# Fitting an antibody to the strands and loops of a bacterial cupin

How does an antibody grip a surface that mixes charged side chains, small greasy patches and exposed backbone? Charges need partners to make up for the water they lose, nonpolar groups need cover, and backbone hydrogen bonds need precise geometry. Our target, a bacterial (S)-ureidoglycine aminohydrolase cupin domain-containing protein, offers all three.

The target sequence: MPVEKIVTLEQSEPVSRTSGPKPNPKSGEPFTNNVTYFDHSSGNFKAGTWDCTAGSWEHNHPKLEFCYIVEGSVKIIEEDSGVTHVYNKGDSFVVPKGTRVTWVVEEYAKKLFVSAAHLEGL

The starting antibody Fv: VH: QVQLQESGPGLVAPSQSLSITCTVSGFSLTSYGVNWVRQPPGKGLEWLGMISSSGSTFYNSALKSRLSISKDNSKSQVFLKMNSLHTDDTARYYCARYEYFTLDYWGQGTTLTVSS VL: DIVLTQSPASLSASVGETVTITCRASGNVIFLLAWYQQKQGKSPQLLVYYADKLADGVPSRFSGSGSGTQYSLKINSLQPDDFGSYYCQHLHDGRITFGGGTKLEIK

Folding the sequences together gives this model.
């Protein structure tokens, strides 16, 4: 049986890279780079890095997402109430599936992420 | 078609309580929050508080001890209560719909006079 | 708590002129800055949201701009219907703050 290798984010060979401007920003011209280092064949678990330049955009999170801020800061604003969450370097948080928020990057932000779906039976 | 309409007592004595009702139409209170704002004669706008579509409440910190906001989704009504009235509470009271982190539709307002 | 300081407090101008009203925040308000117009005896009406987006039905002679702590509302080619009071507004953590207002009067 093949032995799965440990994947080290930012050192191992990426599985995929995507980059581009965020469509329909609320402010600024945010540009993102997403690098996936692990993508489980089920499609239910991904891990990688993400960074973004200044701007803001609305996002409805389709999957449960764990985030750890490695550089800069982000703000997460709940659309329903305007409640604001501020996350700086070293902070971590989880965005539940279906959460409707506005992401704000004031200058630059980089995060590690894990997205997960289909947690049935837990 | 979006409309908000305030109704209140008009004249109230000091130390009494205020109750104002905001009746809405053209949208659901389960989809949009509503804010309360007042304006004393000849003066600017003062935010009083909000009730979100999910029922969370937020208040002006200077007035929080005297304010209560609630709603009845099935009647399309939002309620503002304010205790311990002073003559300084004389103002026009508005309700307004929350959208875009702003107040996109406003009622015509109702005047409250606090006088002995 | 963010304090919004509008300037000028009052302004006289003639029809056809271009005016600029400013709103300065005591802290960074990002893009969560709005402008309202209130005509004499009427309810306020939303003009600008997200700092620079015009609300539906607002004429293009109105424009909002700014970032960080400094924001402006510009009114090109003033019309008679534009006289009244103008307020900026910020939202932070579920709470709304208004500026003190700017009264725009006919010269």
């Amino acid at each position: 049986m093949p032995v799965e290798k440990i994947v080290t984010l930012e050192q191992s060979e990426p599985v995929s890279r995507t980059s581009g401007p965020k469509p329909n920003p609320k402010s600024g011209e945010p540009f993102t780079n997403n690098v996936t280092y692990f993508d489980h064949s089920s499609g239910n678990f991904k891990a990688g890095t993400w960074d973004c330049t200044a701007g803001s955009w609305e996002h409805n999170h389709p999957k449960l997402e764990f985030c750890y801020i490695v550089e800069g800061s982000v703000k997460i604003i709940e659309e329903d109430s305007g409640v604001t969450h501020v996350y700086n370097k070293g902070d971590s948080f989880v965005v539940p599936k279906g959460t409707r928020v506005t992401w704000v990057v004031e200058e630059y932000a980089k995060k590690l992420f894990v997205s997960a779906a289909h947690l049935e039976g837990l | 078609q979006v409309q908000l309409q305030e109704s209140g007592p008009g004249l109230v004595a000091p130390s009494q309580s205020l109750s104002i009702t905001c009746t809405v139409s053209g949208f659901s209170l389960t989809s949009y929050g509503v804010n309360w704002v007042r304006q004393p004669p000849g003066k600017g706008l003062e935010w009083l508080g909000m009730i979100s579509s999910s029922g969370s409440t937020f208040y002006n910190s200077a007035l929080k001890s005297r304010l209560s906001i609630s709603k009845d989704n099935s009647k399309s009504q939002v309620f503002l209560k304010m205790n311990s009235l002073h003559t300084d509470d004389t103002a026009r009271y508005y309700c307004a719909r929350y959208e875009y982190f702003t107040l996109d539709y406003w009622g015509q307002g109702t005047t409250l006079t606090v006088s002995s | 708590d963010i304090v919004l300081t509008q300037s000028p407090a009052s302004l006289s101008a003639s029809v056809g002129e271009t005016v600029t009203i400013t709103c300065r925040a005591s802290g960074n308000v990002i893009f969560l800055l709005a402008w309202y117009q209130q005509k004499q005896g009427k309810s306020p009406q939303l003009l600008v949201y997200y700092a620079d987006k015009l609300a539906d039905g607002v004429p293009s002679r109105f424009s909002g701009s700014g970032s960080g702590t400094q924001y402006s509302l510009k009114i090109n080619s003033l019309q008679p219907d534009d006289f009244g009071s103008y307020y900026c507004q910020h939202l932070h953590d579920g709470r709304i703050t208004f500026g003190g207002g700017t009264k725009l009067e006919i010269k």

All structures and outcomes here come from computer prediction, and none has been confirmed by experiment. Antibody residues are marked heavy or light and numbered sequentially along each chain. Each design is compared with the parent sequence, the best one so far.

## The Asp80 loop and the Ile77 patch

What happens if we change heavy Ser52 to Glu? This CDR-H2 serine hydrogen-bonds to target Asp80 and rests against Ser81. The edit is predicted to be severely damaging, and the antibody no longer finds a reliable placement. A longer, negative side chain probably repels the aspartate that the small hydroxyl used to satisfy.

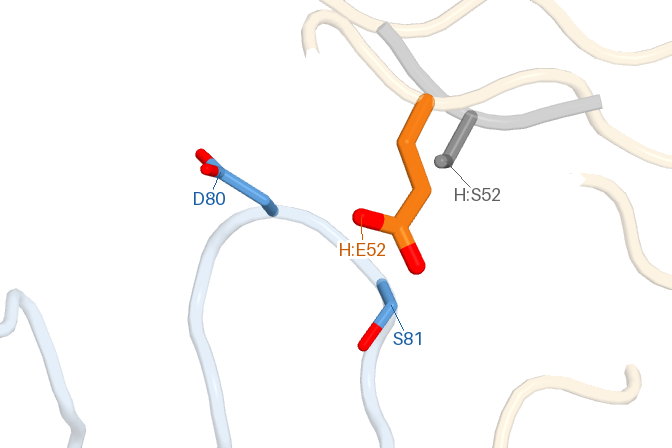
Heavy Ser52 to Glu beside target Asp80 and Ser81, with the old side chain gray, the new one orange and target residues blue. These views use one predicted model apiece and draw its polar contacts as dashes; some don't hold up in repeat predictions, and the text doesn't count them.

Can one ring replace another, with heavy Phe101 to His? In CDR-H3, the phenylalanine lies against target Ile77, Glu79, Gly82 and Thr102. The modelled interaction gets weaker. The arrangement is too uncertain to read new contacts, but a smaller, more polar ring plausibly covers this patch less well.

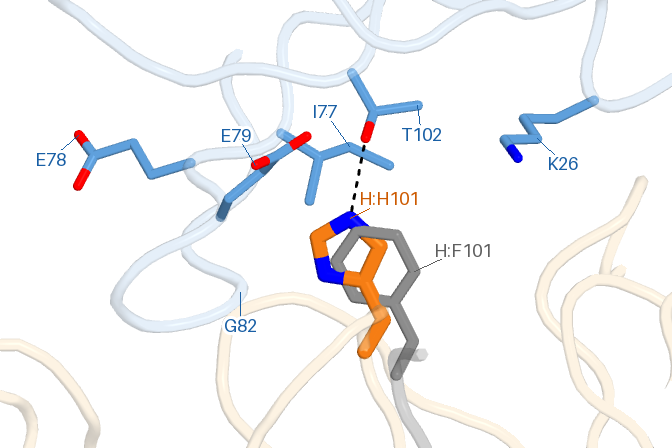
Heavy Phe101 to His, with target Lys26, Ile77, Glu78, Glu79, Gly82 and Thr102.

## The light-chain loops and their CDR-H3 neighbor

How does light Gly94 to Trp fare? This CDR-L3 glycine makes a backbone-to-backbone hydrogen bond with target Gly82. The design ranks far lower and has no dependable docking. Where two backbones come so close, there is likely little room for an indole, and the loop may also need glycine's flexibility.

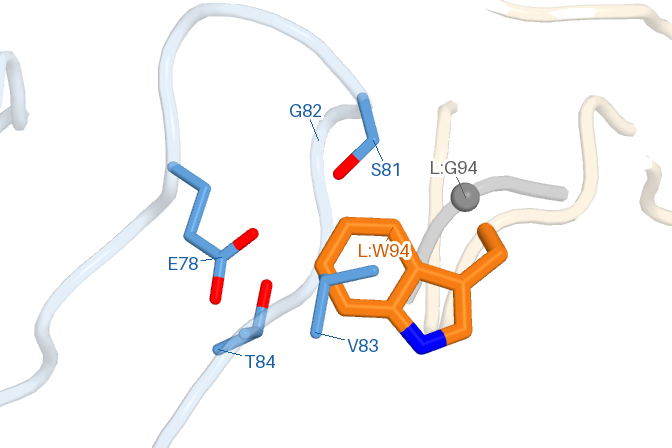
Light Gly94 to Trp, laid onto the parent's pose, near target Glu78, Ser81, Gly82, Val83 and Thr84.

What about light Asn28 to Pro, in CDR-L1? The asparagine hydrogen-bonds to target Glu106. Proline is predicted to be tolerated, ranking about level, so the parent sequence stays. It makes no lasting contact with the target, which suggests that the lost bond contributes little, perhaps because water serves the glutamate equally well.

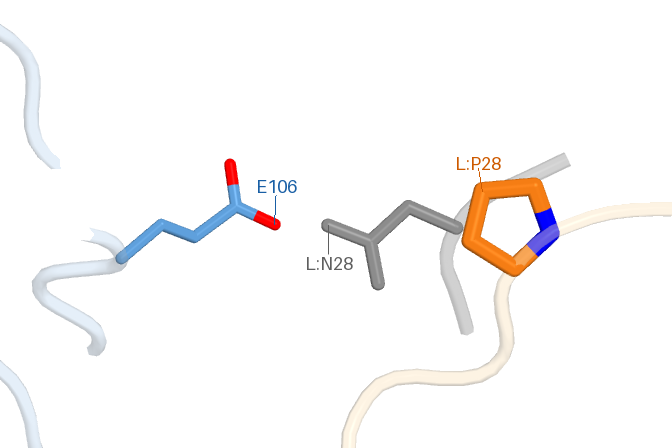
Light Asn28 to Pro beside target Glu106.

Does a small side chain serve, with heavy Phe101 to Ser? This removes the ring that spans target Ile77, Glu79, Gly82 and Thr102. The calculation strongly disfavors it and cannot settle on a complex. Serine presumably leaves most of that surface uncovered.

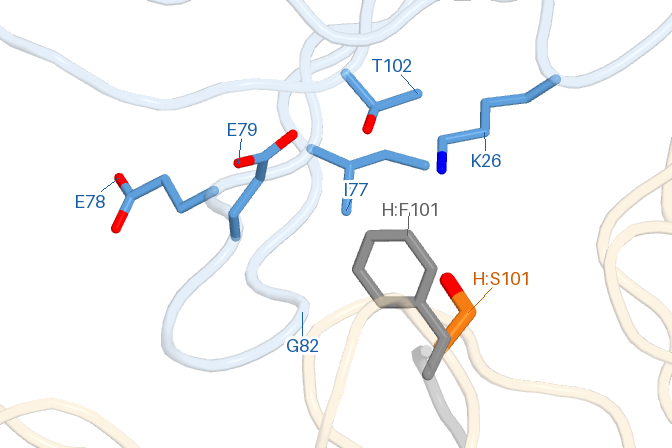
Heavy Phe101 to Ser, with target Lys26, Ile77, Glu78, Glu79, Gly82 and Thr102.

What comes of light His92 to Asp? The histidine sits in CDR-L3 without consistently touching the target. This design is predicted to bind more tightly and becomes the parent sequence. The aspartate makes no regular contact either, so contacts do not explain the gain. An effect on the loop's shape is one possibility.

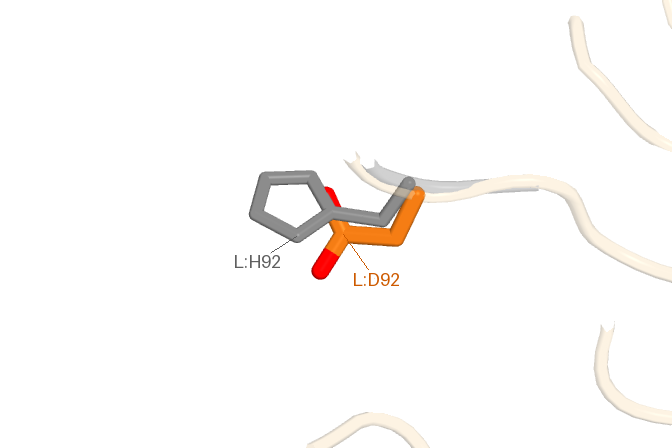
Light His92 to Asp, with no target residue near enough to be drawn.

Next door, how does light Asp93 to Tyr do? The aspartate hydrogen-bonds to the backbone of target Thr84. Predicted binding is much weaker, with no trustworthy orientation for the antibody. A short carboxylate is well suited to accepting a bond from a backbone NH, and tyrosine's hydroxyl probably reaches too far to take over.

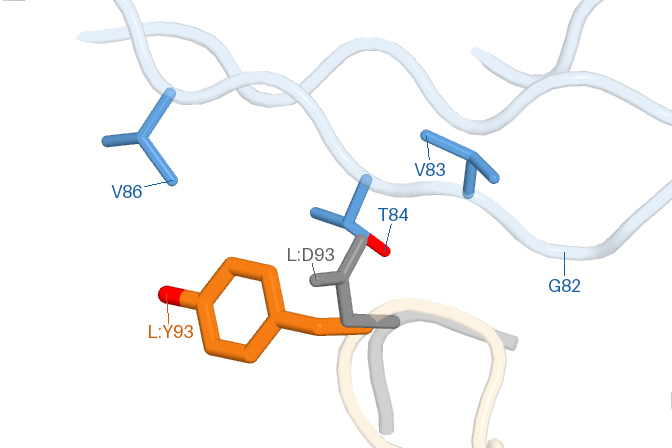
Light Asp93 to Tyr, near target Gly82, Val83, Thr84 and Val86.

Is a greasy side chain enough, with heavy Phe101 to Ile? Again the edit replaces the ring lying on target Ile77, Glu79, Gly82 and Thr102. The modelled interaction gets far weaker, and the placement becomes uncertain. Taken with histidine and serine, this suggests a need for a side chain that is both broad and nonpolar, which branched isoleucine only half meets.

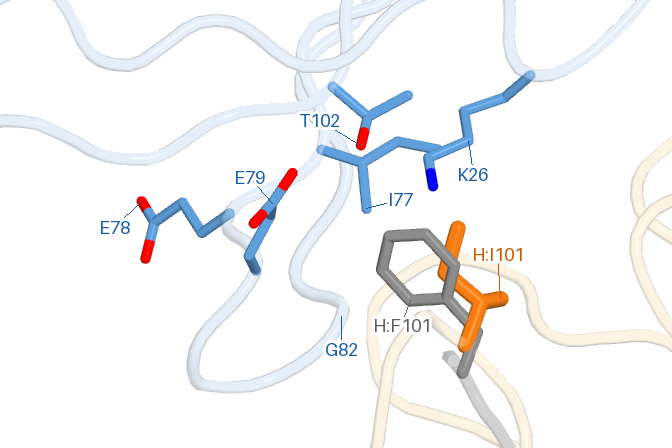
Heavy Phe101 to Ile, with target Lys26, Ile77, Glu78, Glu79, Gly82 and Thr102.

## Around Ser81 and Gly82

What follows from heavy Tyr98 to Ile? This CDR-H3 tyrosine leans on target Ser81 and hydrogen-bonds to the backbone of Gly82. The edit is heavily disfavored by the calculation, which yields no convincing complex. Ring and hydroxyl vanish together, so either loss could be responsible.

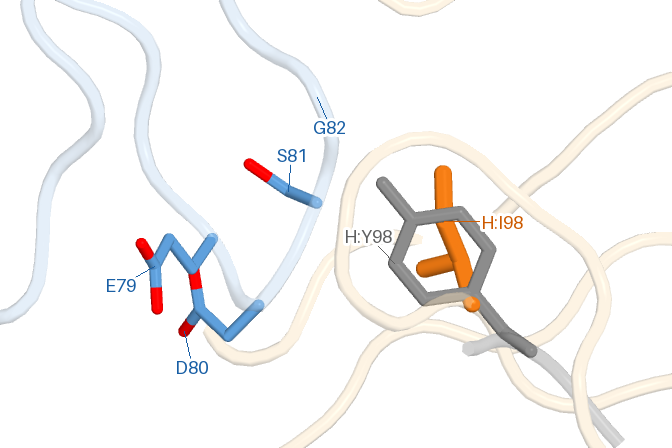
Heavy Tyr98 to Ile beside target Glu79, Asp80, Ser81 and Gly82.

And heavy Tyr98 to Phe? This keeps the ring that meets target Ser81 and removes the hydroxyl that bonds to Gly82. The edit is predicted to be advantageous and joins the parent sequence. Phenylalanine still presses on Ser81, although the hydrogen bond is gone and heavy Ser52 loses its own contact with Ser81. The ring therefore seems to be what counts, and the hydroxyl may not repay the cost of leaving water.

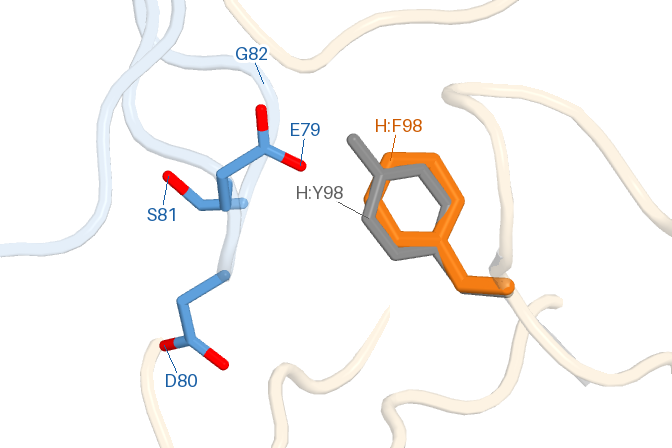
Heavy Tyr98 to Phe beside target Glu79, Asp80, Ser81 and Gly82.

## From the rim to the center

What do heavy Phe58 to Asn, light Val29 to Ala, light Ile30 to Leu and light Asp52 to Asn do together? In the parent sequence, heavy Phe58 covers target Ser81 and Val83, light Ile30 touches Val104 and Glu106, and the other two make no consistent contact. The combination ranks higher, and all four edits are carried forward.

Heavy Asn58 only grazes Val83, light Leu30 keeps just Glu106, and light Ala29 and Asn52 stay clear of the target. Elsewhere, heavy Ser52 regains Ser81, heavy Ser54 adds a backbone hydrogen bond to Asp80, and light Phe31 reaches Ile77. The antibody may be seating itself better, but no single edit can be credited.

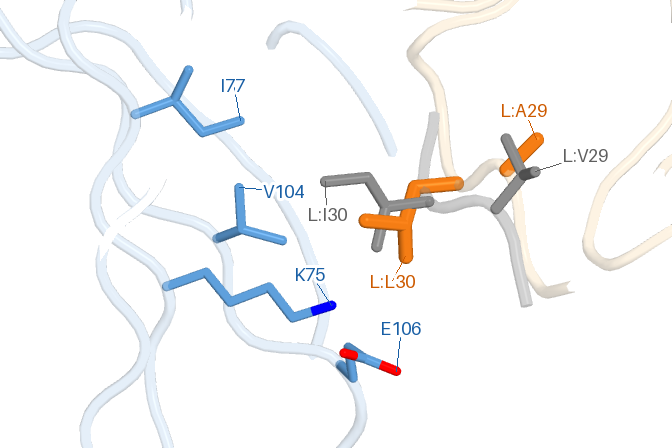
Light Ile30 to Leu and light Val29 to Ala, with target Lys75, Ile77, Val104 and Glu106.

How does a charge fare with light Leu91 to Asp? The CDR-L3 leucine sits against target Gly82. The design is predicted to bind far more weakly. Aspartate merely brushes Ser81 and Gly82, while heavy Ser52, Ser53 and Ser54 each lose a hydrogen bond to Asp80. A poorly partnered carboxylate here likely unsettles the grip on the whole loop.

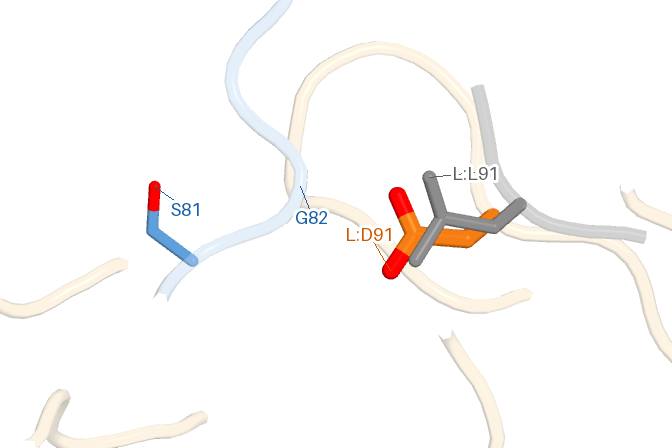
Light Leu91 to Asp beside target Ser81 and Gly82.

With acidic target residues nearby, what about heavy Phe98 to Arg? The phenylalanine rests on target Ser81. This design ranks much lower. Arginine only skims Ser81 and Gly82 and gains no salt bridge. Light Leu30 picks up Val104, but heavy Ser52 loses Ser81 and heavy Phe101 loses Glu79 and Gly82. As with isoleucine, the missing aromatic ring seems the likely cause.

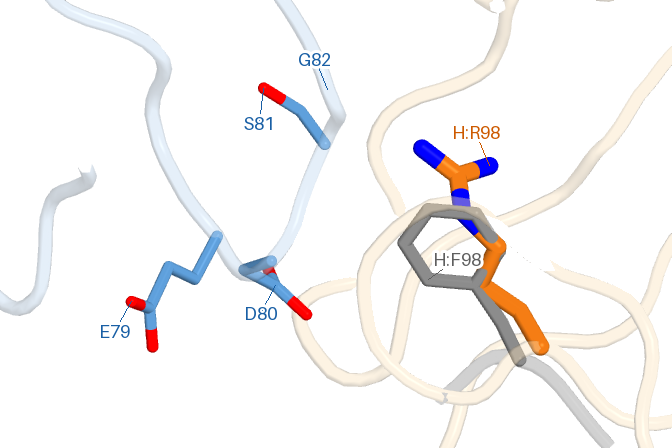
Heavy Phe98 to Arg beside target Glu79, Asp80, Ser81 and Gly82.

What if we combine heavy Phe101 to Asn, light Asn28 to Tyr, light Asp93 to Val and light Gly94 to Phe? Heavy Phe101 covers the target's Ile77 patch, and the three light residues hydrogen-bond to Glu106, Thr84 and Gly82, respectively. The set is predicted to be very damaging, leaving no credible docking. The blame cannot be divided, though heavy 101, light 93 and light 94 each proved sensitive to other edits on their own.

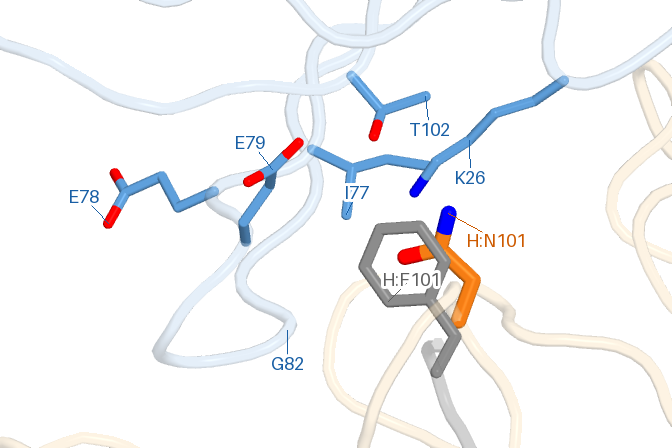
Heavy Phe101 to Asn, with target Lys26, Ile77, Glu78, Glu79, Gly82 and Thr102.

## The whole interface

The best design carries heavy Phe58 to Asn and Tyr98 to Phe, plus light Val29 to Ala, Ile30 to Leu, Asp52 to Asn and His92 to Asp. It ranks far above the start, with a confidently predicted interface.

Its sequence: VH: QVQLQESGPGLVAPSQSLSITCTVSGFSLTSYGVNWVRQPPGKGLEWLGMISSSGSTNYNSALKSRLSISKDNSKSQVFLKMNSLHTDDTARYYCARFEYFTLDYWGQGTTLTVSS VL: DIVLTQSPASLSASVGETVTITCRASGNALFLLAWYQQKQGKSPQLLVYYANKLADGVPSRFSGSGSGTQYSLKINSLQPDDFGSYYCQHLDDGRITFGGGTKLEIK

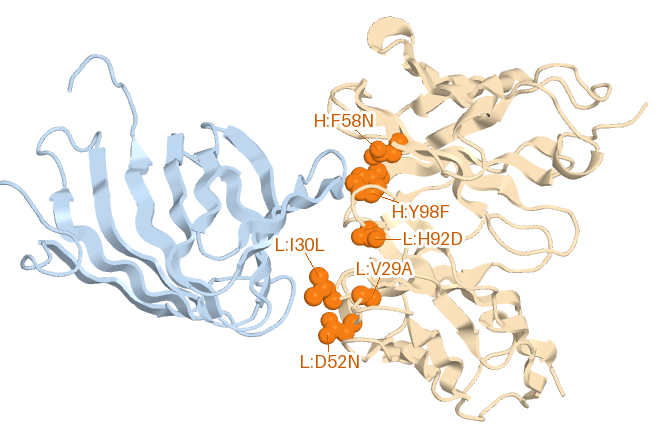
The final complex, with the target pale blue, the antibody pale orange and side chains that differ from the start as orange spheres.

The predictions favor a close fit around target residues 77 to 84. Asp80 takes small hydrogen-bond donors, supplied by heavy Ser52, Ser53 and Ser54. Ser81 and the Ile77 patch want flat, nonpolar rings, with phenylalanine the best residue tried at both heavy 98 and heavy 101. Along the target's Gly82 to Thr84 backbone, the calculation prefers leucine at light 91, aspartate at light 93 and glycine at light 94.

Light Phe31 and Tyr50 hold the target's Lys26 side, though neither was varied. The bond from light Asn28 to Glu106 looks dispensable, and aspartate is favored over histidine at light 92 without touching the target. The predictions advise against negative charge at heavy 52 or light 91, bulky side chains at light 93 or 94, and giving up the six-membered ring at heavy 98 or 101.